# Designing a nanobody against an HD-GYP domain-containing protein

The target is an HD-GYP domain-containing protein from unclassified Acidobacteriota, and the sequence used here may represent just one of its domains. The site is mostly helical and presents a mix of hydrophobic and charged side chains.

Target sequence: MVPGADPEAVADEQRRAHQLRVVVDLTCAVLRQGRLRRAEAEELVAATRRRALELFPGKEDVFDLVLAPRFARLLEEFVRPRDGARVLPFRRR

Starting nanobody sequence: QLQLVESGGGLVQAGGSMRLSCAASRNIADMLVGWHRQAPGKQRELVAKIEGTSPDYADSVKGRFTISRDNTKNTVYLQMNSLKVEDTAVYYCAAIDEALFRLYWGQGTQVTVSS

Computed backbone of the complex, before any changes:
């Protein structure tokens, strides 16, 4: 038991954690649909990061260790350049 | 609410091996756990992390270091082989409770690699 823990502070932290989980789950679901262009997907991830840090100021390290790699994997799996950047060297003609 | 205590550090010759342990005060099976290190005058850097059974390593330690955990003992390990002078640092255990978006740190253990 942590001495001096404020029940209202604990409840508030839990509410913010729940809100973040909902936002993260939505971001993951949208990315997995594969319907966003790379720039749009990257903006969605950036917006998710901003929201996370509004809910938990000063927790950049938690985001970077847990969520950033998760989003990076989703971007690579489901969101690839649709403009054909990987084929453009041949198509530059 | 979570205490992490590192052990196993000390002085070792270059080329040698050392195993660090991190004892947690309660169950950490559902947490991302890892090891960071900080050399004097440098920023703390991630060395290795493991989520579930999926480890990930800094490029500088790949092939030399192995992270593992024993959930029955609430303990995380870092096996360090082929140690280099550049590995000299204070090593910190870390655990992340994603459900609460909270990062816990140990107090650190010194590893010194002599040539």
């Amino acid at each position: 038991m942590v001495p001096g823990a404020d029940p209202e502070a604990v409840a508030d932290e839990q509410r913010r954690a729940h809100q973040l989980r909902v936002v993260v789950d939505l971001t993951c679901a949208v990315l997995r649909q594969g319907r966003l262009r790379r720039a749009e997907a990257e903006e969605l991830v950036a917006a998710t990061r901003r929201r996370a840090l509004e809910l938990f100021p000063g927790k950049e390290d938690v985001f970077d260790l847990v969520l950033a790699p998760r989003f990076a994997r989703l971007l690579e799996e489901f969101v690839r350049p649709r403009d054909g950047a990987r084929v453009l060297p041949f198509r530059r003609r | 609410q979570l205490q992490l205590v590192e052990s196993g550090g000390g002085l070792v010759q270059a080329g040698g091996s050392m195993r660090l342990s991190c004892a947690a005060s309660r169950n950490i099976a559902d947490m991302l756990v890892g090891w960071h290190r900080q050399a004097p005058g440098k920023q703390r850097e991630l060395v290795a992390k493991i989520e579930g059974t999926s480890p990930d390593y800094a490029d500088s330690v790949k092939g030399r270091f192995t992270i593992s955990r024993d959930n029955t003992k609430n303990t995380v390990y870092l096996q360090m082989n082929s140690l280099k002078v550049e590995d000299t640092a204070v090593y910190y255990c870390a655990a992340i409770d994603e459900a609460l978006f909270r990062l816990y740190w140990g107090q650190g253990t010194q590893v010194t690699v002599s040539s």

All structures and binding effects described here are predicted by computation; none is measured. Each variant is made from the working design, the best one up to that point, and compared with it.

## CDR3 and the target's helices

The first variant is E98->D/F101->L/R102->G, all in the binder's CDR3. At the start, E98 rests on target V66 and forms a salt bridge with target R70, while R102 pairs with target E13. F101 lies among target L20, F56, K59, V62, F63 and L67, with a backbone hydrogen bond to K59. The variant is far inferior by the score and is dropped. It cannot be placed reliably on the target, so its contacts are unknown. Shortening one charged side chain and removing another may unsettle the loop, but the three effects cannot be separated.

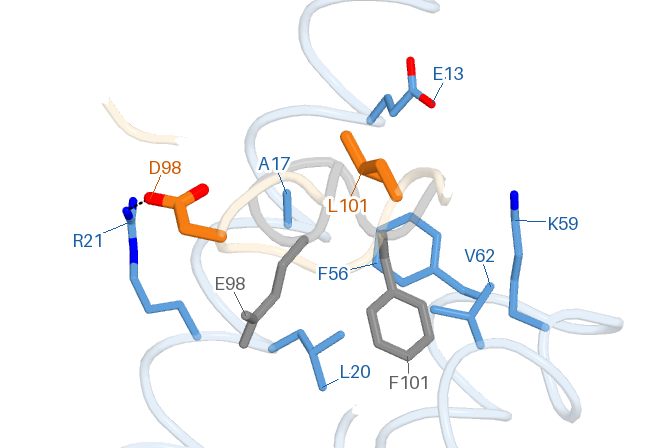
F101->L and E98->D near target E13, L20, F56 and K59, with old side chains in gray, new ones in orange and target residues in blue. Here and below, any dashes link polar atoms that lie close in one sampled model; some don't hold up in repeat predictions, and the text doesn't count them.

Next comes L32->I/F101->L/L103->Q. Besides replacing the same phenylalanine, it alters L32 in CDR1, which touches target V66, and L103 in CDR3, which touches target D61. This combination is expected to enhance affinity and becomes the working design. I32 stays on V66, L101 contacts target L20, K59 and V62, and Q103 only grazes target V62 and L65. Nearby, binder E98 gains contact with target L67, and binder L100 with target E13 and F56. A smaller residue at 101 may let its neighbors settle closer, though this variant alone cannot assign the credit.

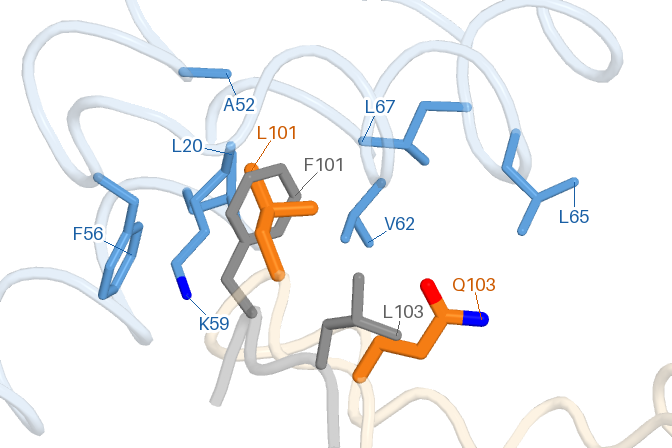
F101->L and L103->Q with target L20, F56, K59, V62 and L65.

## CDR2 opposite target R70

E51->R reverses the charge of a CDR2 residue that forms a salt bridge with target R70. The mutation is expected to reduce affinity and is not kept. The new arginine makes a hydrogen bond to the backbone of target V66, but it also brings a positive charge close to R70. Trading attraction for repulsion probably costs more than the hydrogen bond returns.

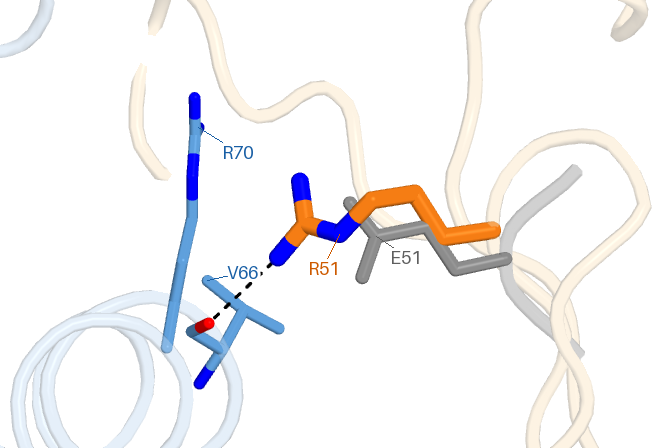
E51->R beside target V66 and R70.

E51->Y replaces the same partner of R70 with a neutral aromatic residue. By the score it is inferior, so the glutamate stays. Tyrosine makes only marginal contact with R70. Since no like charge is introduced here, losing the salt bridge seems to be a cost in itself.

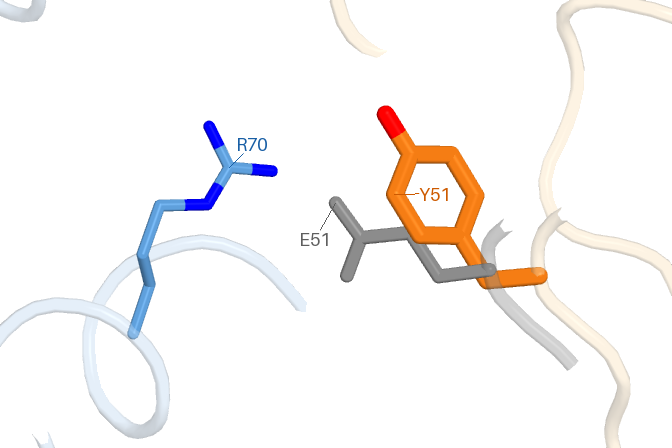
E51->Y beside target R70.

## The base of CDR3 and the end of CDR1

I96->V trims one carbon from a CDR3 residue that sits against target L65 and V66. The variant is superior by the score, and V96 is carried forward. Valine keeps the contact with V66 and touches target V62 in place of L65. Both side chains are branched and hydrophobic, so the gain plausibly reflects a better fit of the smaller one against the helix.

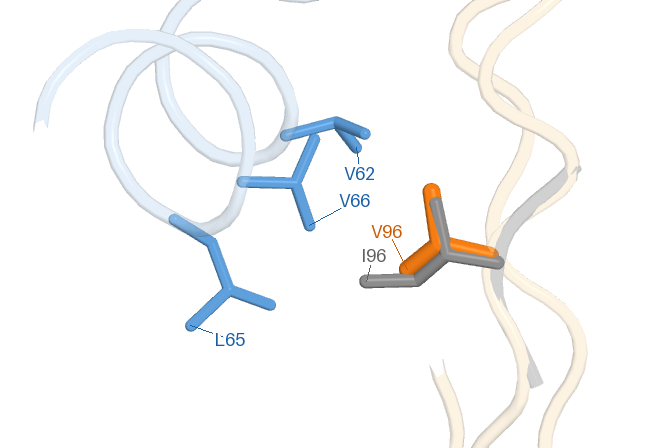
I96->V with target V62, L65 and V66.

In CDR1, V33->P changes a residue that has no lasting contact with the target. It is expected to enhance affinity and joins the working design. Proline makes no lasting contact either, and the one new feature is that binder R102 now lies near the like charge of target K59. The contacts do not explain the gain. Proline restricts the backbone and might hold CDR1 in a useful shape, but that is conjecture.

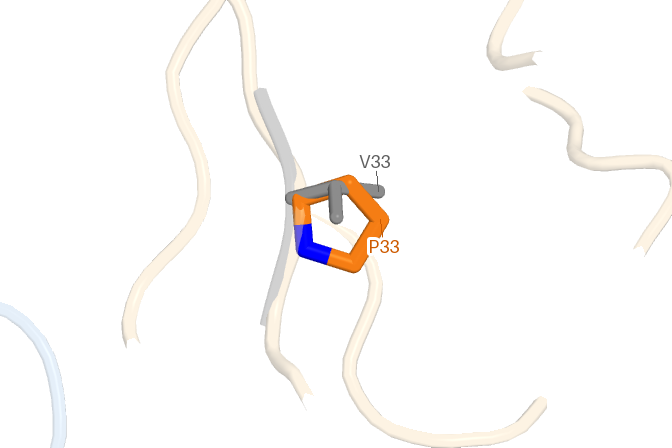
V33->P, with no target residue near enough to be drawn.

## The tip of CDR3

Binder E98 now lies against target L67 and pairs with target R70, and E98->R reverses its charge. The result is inferior by the score, so E98 is retained. Arginine still lies against target V66 and L67, but its charge sits near R70, and the salt bridge from binder E51 to R70 disappears as well. The likely cost is that one mutation undoes the pairing of both glutamates with that arginine.

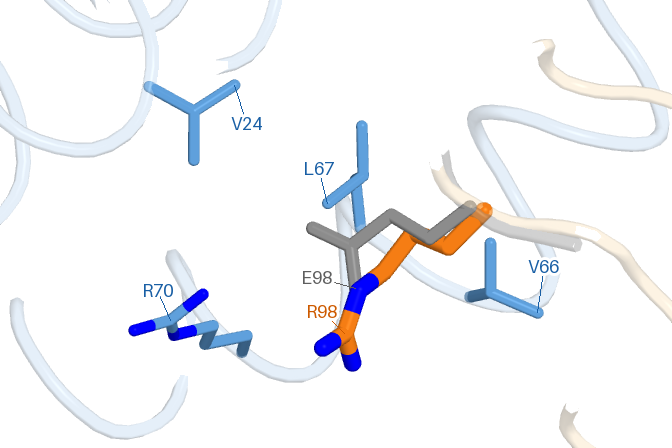
E98->R with target V24, V66, L67 and R70.

A99->S adds a hydroxyl to a binder residue that just brushes target A17, L20 and F56. Predicted affinity is essentially unchanged, and the working design keeps alanine. Serine makes the same faint contacts, which suggests that either small residue fits here without contributing much.

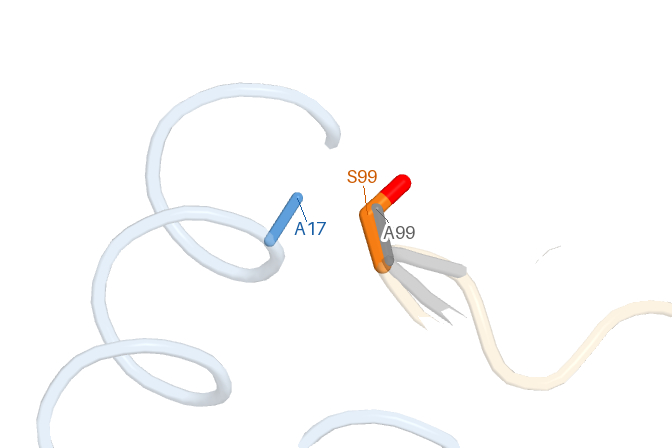
A99->S beside target A17.

L101->F restores the starting phenylalanine where leucine touches target L20, K59 and V62. This single mutation is expected to reduce affinity greatly, and leucine stays. The ring additionally reaches target F56, F63 and L67, yet elsewhere binder V96 loses target V62, E98 loses target L67, and L100 loses target E13. The bulkier residue appears to gain its own contacts at the expense of the rest of the loop. This also supports F101->L as a contributor to the earlier gain.

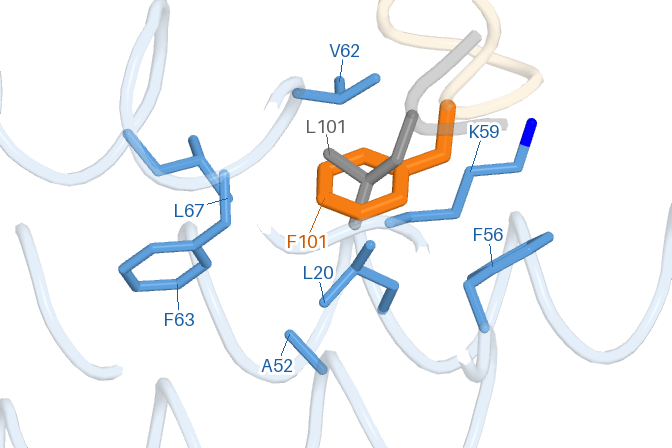
L101->F among target L20, F56, K59, V62, F63 and L67.

D56->K/E98->L/L100->P spans two binder loops. D56 in CDR2 lightly touches target R73, E98 engages target L67 and R70, and L100 rests on target E13 and F56. Far inferior by the score, the variant is set aside. No dependable model of the complex emerges. Possible causes include the missing acid at 98, a new positive charge near R73, and a proline that distorts CDR3.

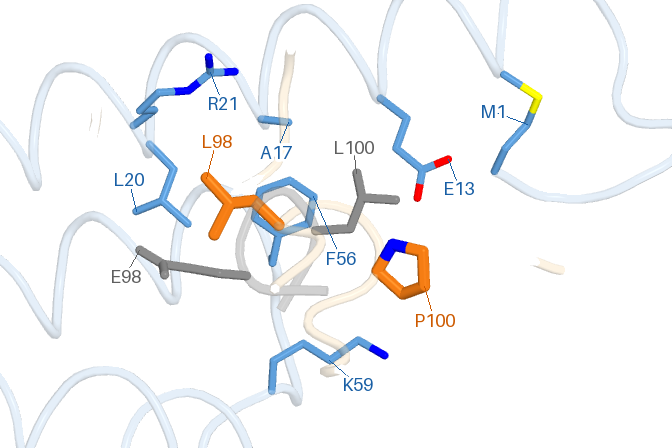
E98->L and L100->P with target E13, A17, L20, F56 and K59.

Another variant combines I32->L/D56->T/L101->F. In the working design, I32 touches target V66, D56 skims target R73, and L101 meets target L20, K59 and V62. A large reduction in affinity is expected, and none of the mutations is kept. L32 remains on V66, T56 has no stable contact, and F101 regains its broad footprint and its backbone hydrogen bond to K59. Binder K49 gains a hydrogen bond to the backbone of target L65, and binder E98 gains V66. However, V96, E98 and L100 lose the same contacts as with L101->F alone, so the phenylalanine may be enough to explain the result.

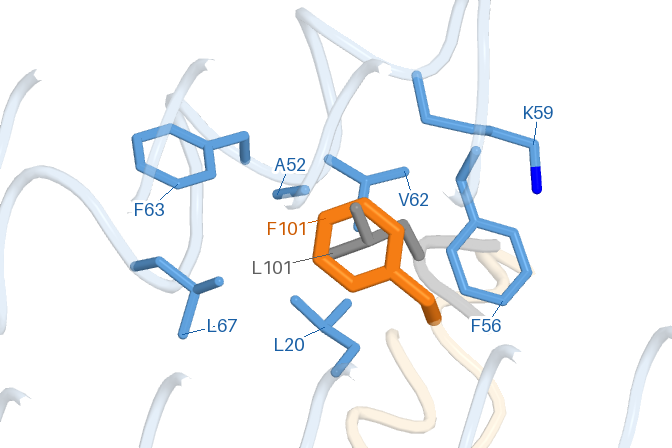
L101->F in the triple variant, with target L20, F56, K59, V62 and F63.

R102->K swaps one positive side chain for another in CDR3, where arginine pairs with target E13 and lies near target K59. The two designs are about level by the score, and R102 remains. Lysine gives up the salt bridge and only brushes target K59 and V62. Either that bridge contributes little, or its loss is offset by less repulsion from K59.

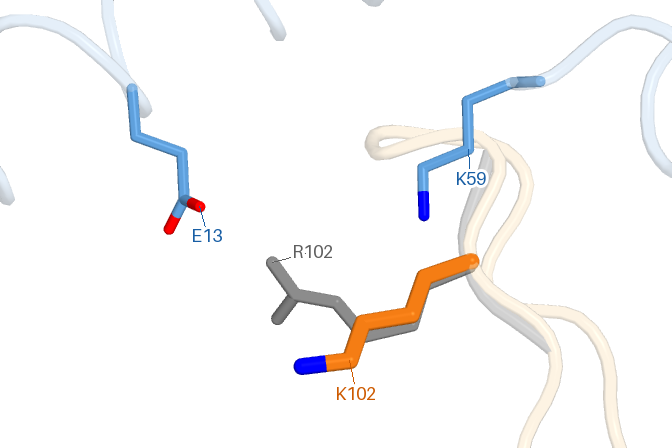
R102->K with target E13 and K59.

L101->W puts the largest aromatic side chain in place of the leucine that contacts target L20, K59 and V62. It is expected to reduce affinity sharply and is discarded. Tryptophan adds contacts with target A52, F56, F63 and L67, and binder K49 comes to rest on target L65. As with phenylalanine, though, V96, E98 and L100 lose their respective contacts with target V62, L67 and E13. The repeated pattern suggests that bulk at 101 shifts CDR3 out of its preferred seating.

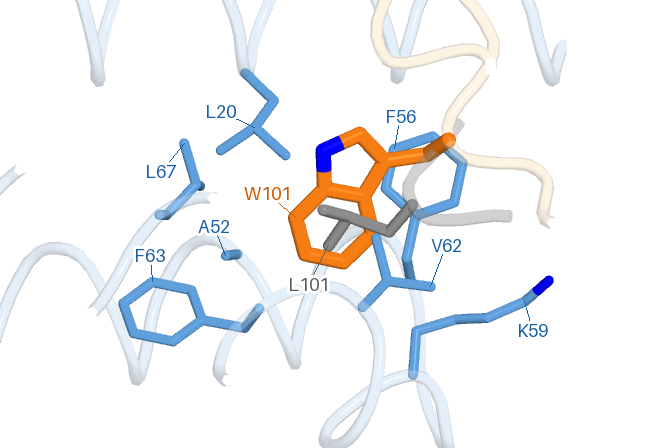
L101->W among target L20, A52, F56, V62, F63 and L67.

## Around target V66

I32->Y/K49->M/V96->H alters all three CDRs. Binder I32 and V96 both touch target V66, V96 also touches target V62, and K49 sits near the like charge of target R73. By the score this variant is far inferior, and the working design stands. Y32 keeps V66 and forms a hydrogen bond to target R70, M49 lies on target L65, and H96 contacts L65 and V66. Binder E98 and Q103 also gain contacts with V66 and V62, respectively. These contacts do not account for the loss. Larger, more polar rings may suit this hydrophobic patch poorly, but no single mutation can be blamed.

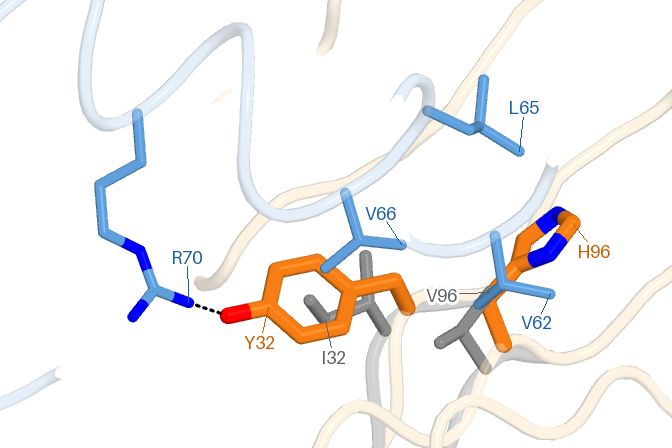
V96->H and I32->Y with target V62, L65, V66 and R70.

I32->A cuts the CDR1 side chain that rests on target V66 down to a methyl group. The mutation is expected to reduce affinity, so isoleucine is retained. Alanine hardly reaches V66, and the lost hydrophobic contact is the likely cause.

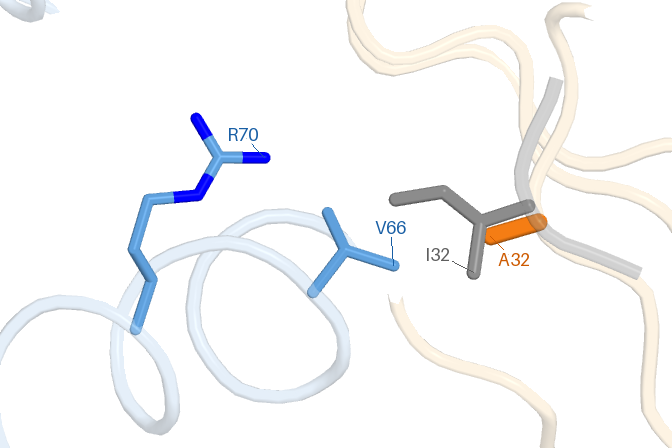
I32->A beside target V66 and R70.

## CDR3 together with the other loops

E51->K/L100->N/L101->Y changes both charged and hydrophobic contacts. At this stage binder E51 forms salt bridges with target R70 and R73, L100 lies on target E13 and F56, and L101 touches target L20, K59 and V62. The variant proves far inferior by the score and is not adopted. Its position on the target is too uncertain to read contacts from. A positive charge at 51 and an aromatic ring at 101 both resemble earlier unfavorable mutations, while the effect of asparagine at 100 is unknown.

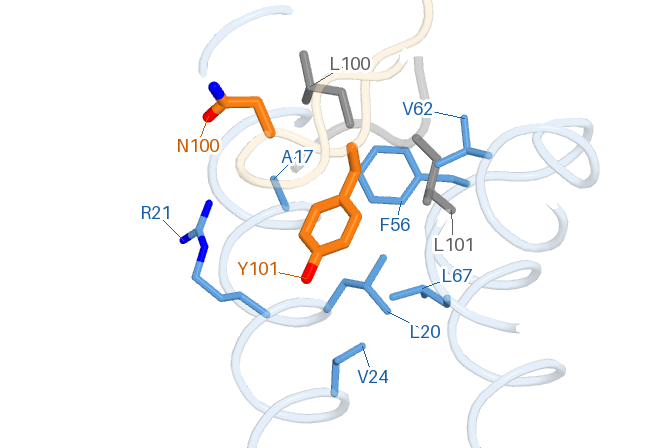
L101->Y and L100->N with target A17, L20, F56, V62 and L67.

In M31->D/L101->F/Q103->L, the CDR1 methionine has no persistent target contact, L101 sits against target L20, K59 and V62, and Q103 grazes target V62 and L65. Together the mutations are expected to reduce affinity greatly, and they are dropped. D31 also makes no persistent contact, L103 lies on target D61 and L65, and F101 again extends to target F56, F63 and L67. The familiar losses at binder V96, E98 and L100 recur, so the added contact at 103 apparently cannot make up for the phenylalanine.

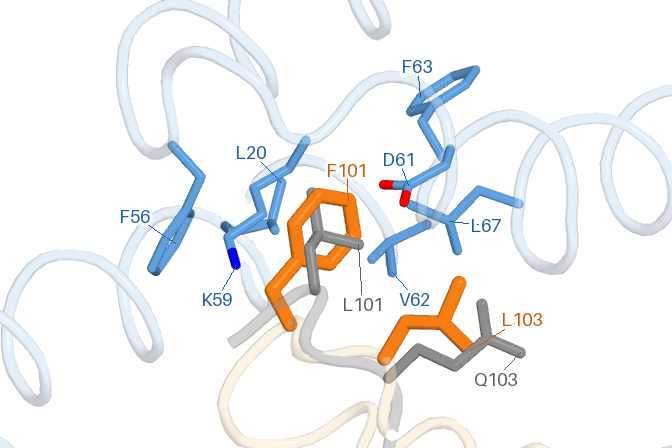
L101->F and Q103->L with target L20, F56, K59, D61 and V62.

## The whole interface

The best design overall carries L32->I/V33->P/I96->V/F101->L/L103->Q. It is far superior to the starting nanobody by the score, and its interface is predicted with confidence.

Final sequence: QLQLVESGGGLVQAGGSMRLSCAASRNIADMIPGWHRQAPGKQRELVAKIEGTSPDYADSVKGRFTISRDNTKNTVYLQMNSLKVEDTAVYYCAAVDEALLRQYWGQGTQVTVSS

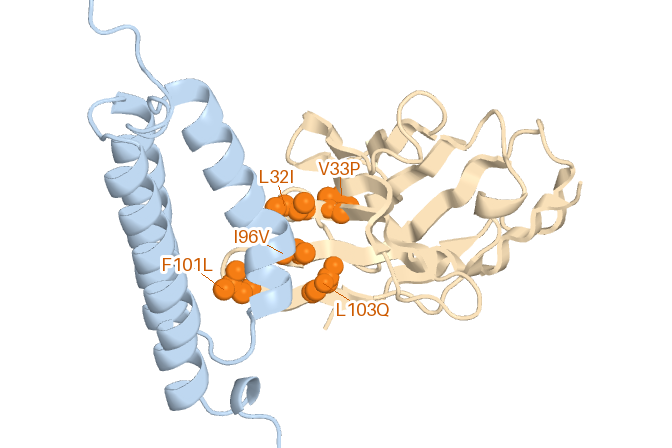
The final complex, with the target in pale blue, the binder in pale orange and the side chains that differ from the start as orange spheres.

The predictions favor moderately sized aliphatic side chains against the target's hydrophobic surface. The clearest case is leucine at binder position 101, against target L20, K59 and V62. Isoleucine at 32 and valine at 96 cover target V66, with V96 also reaching V62. Binder L100 rests on target E13 and F56, and framework H36 and L46 rest on target L65, although no variant isolates their contributions. Proline is favored at 33 for reasons the contacts do not reveal.

On the charged side of the site, the predictions favor glutamates at binder positions 51 and 98, both paired with target R70 and the former also with target R73. Serine at 99 and lysine at 102 make little difference. The changes to avoid are a positive charge facing R70, loss of the acid at 51, alanine at 32 and, above all, an aromatic ring at 101, which touches more of the target itself but appears to cost its neighbors their fit.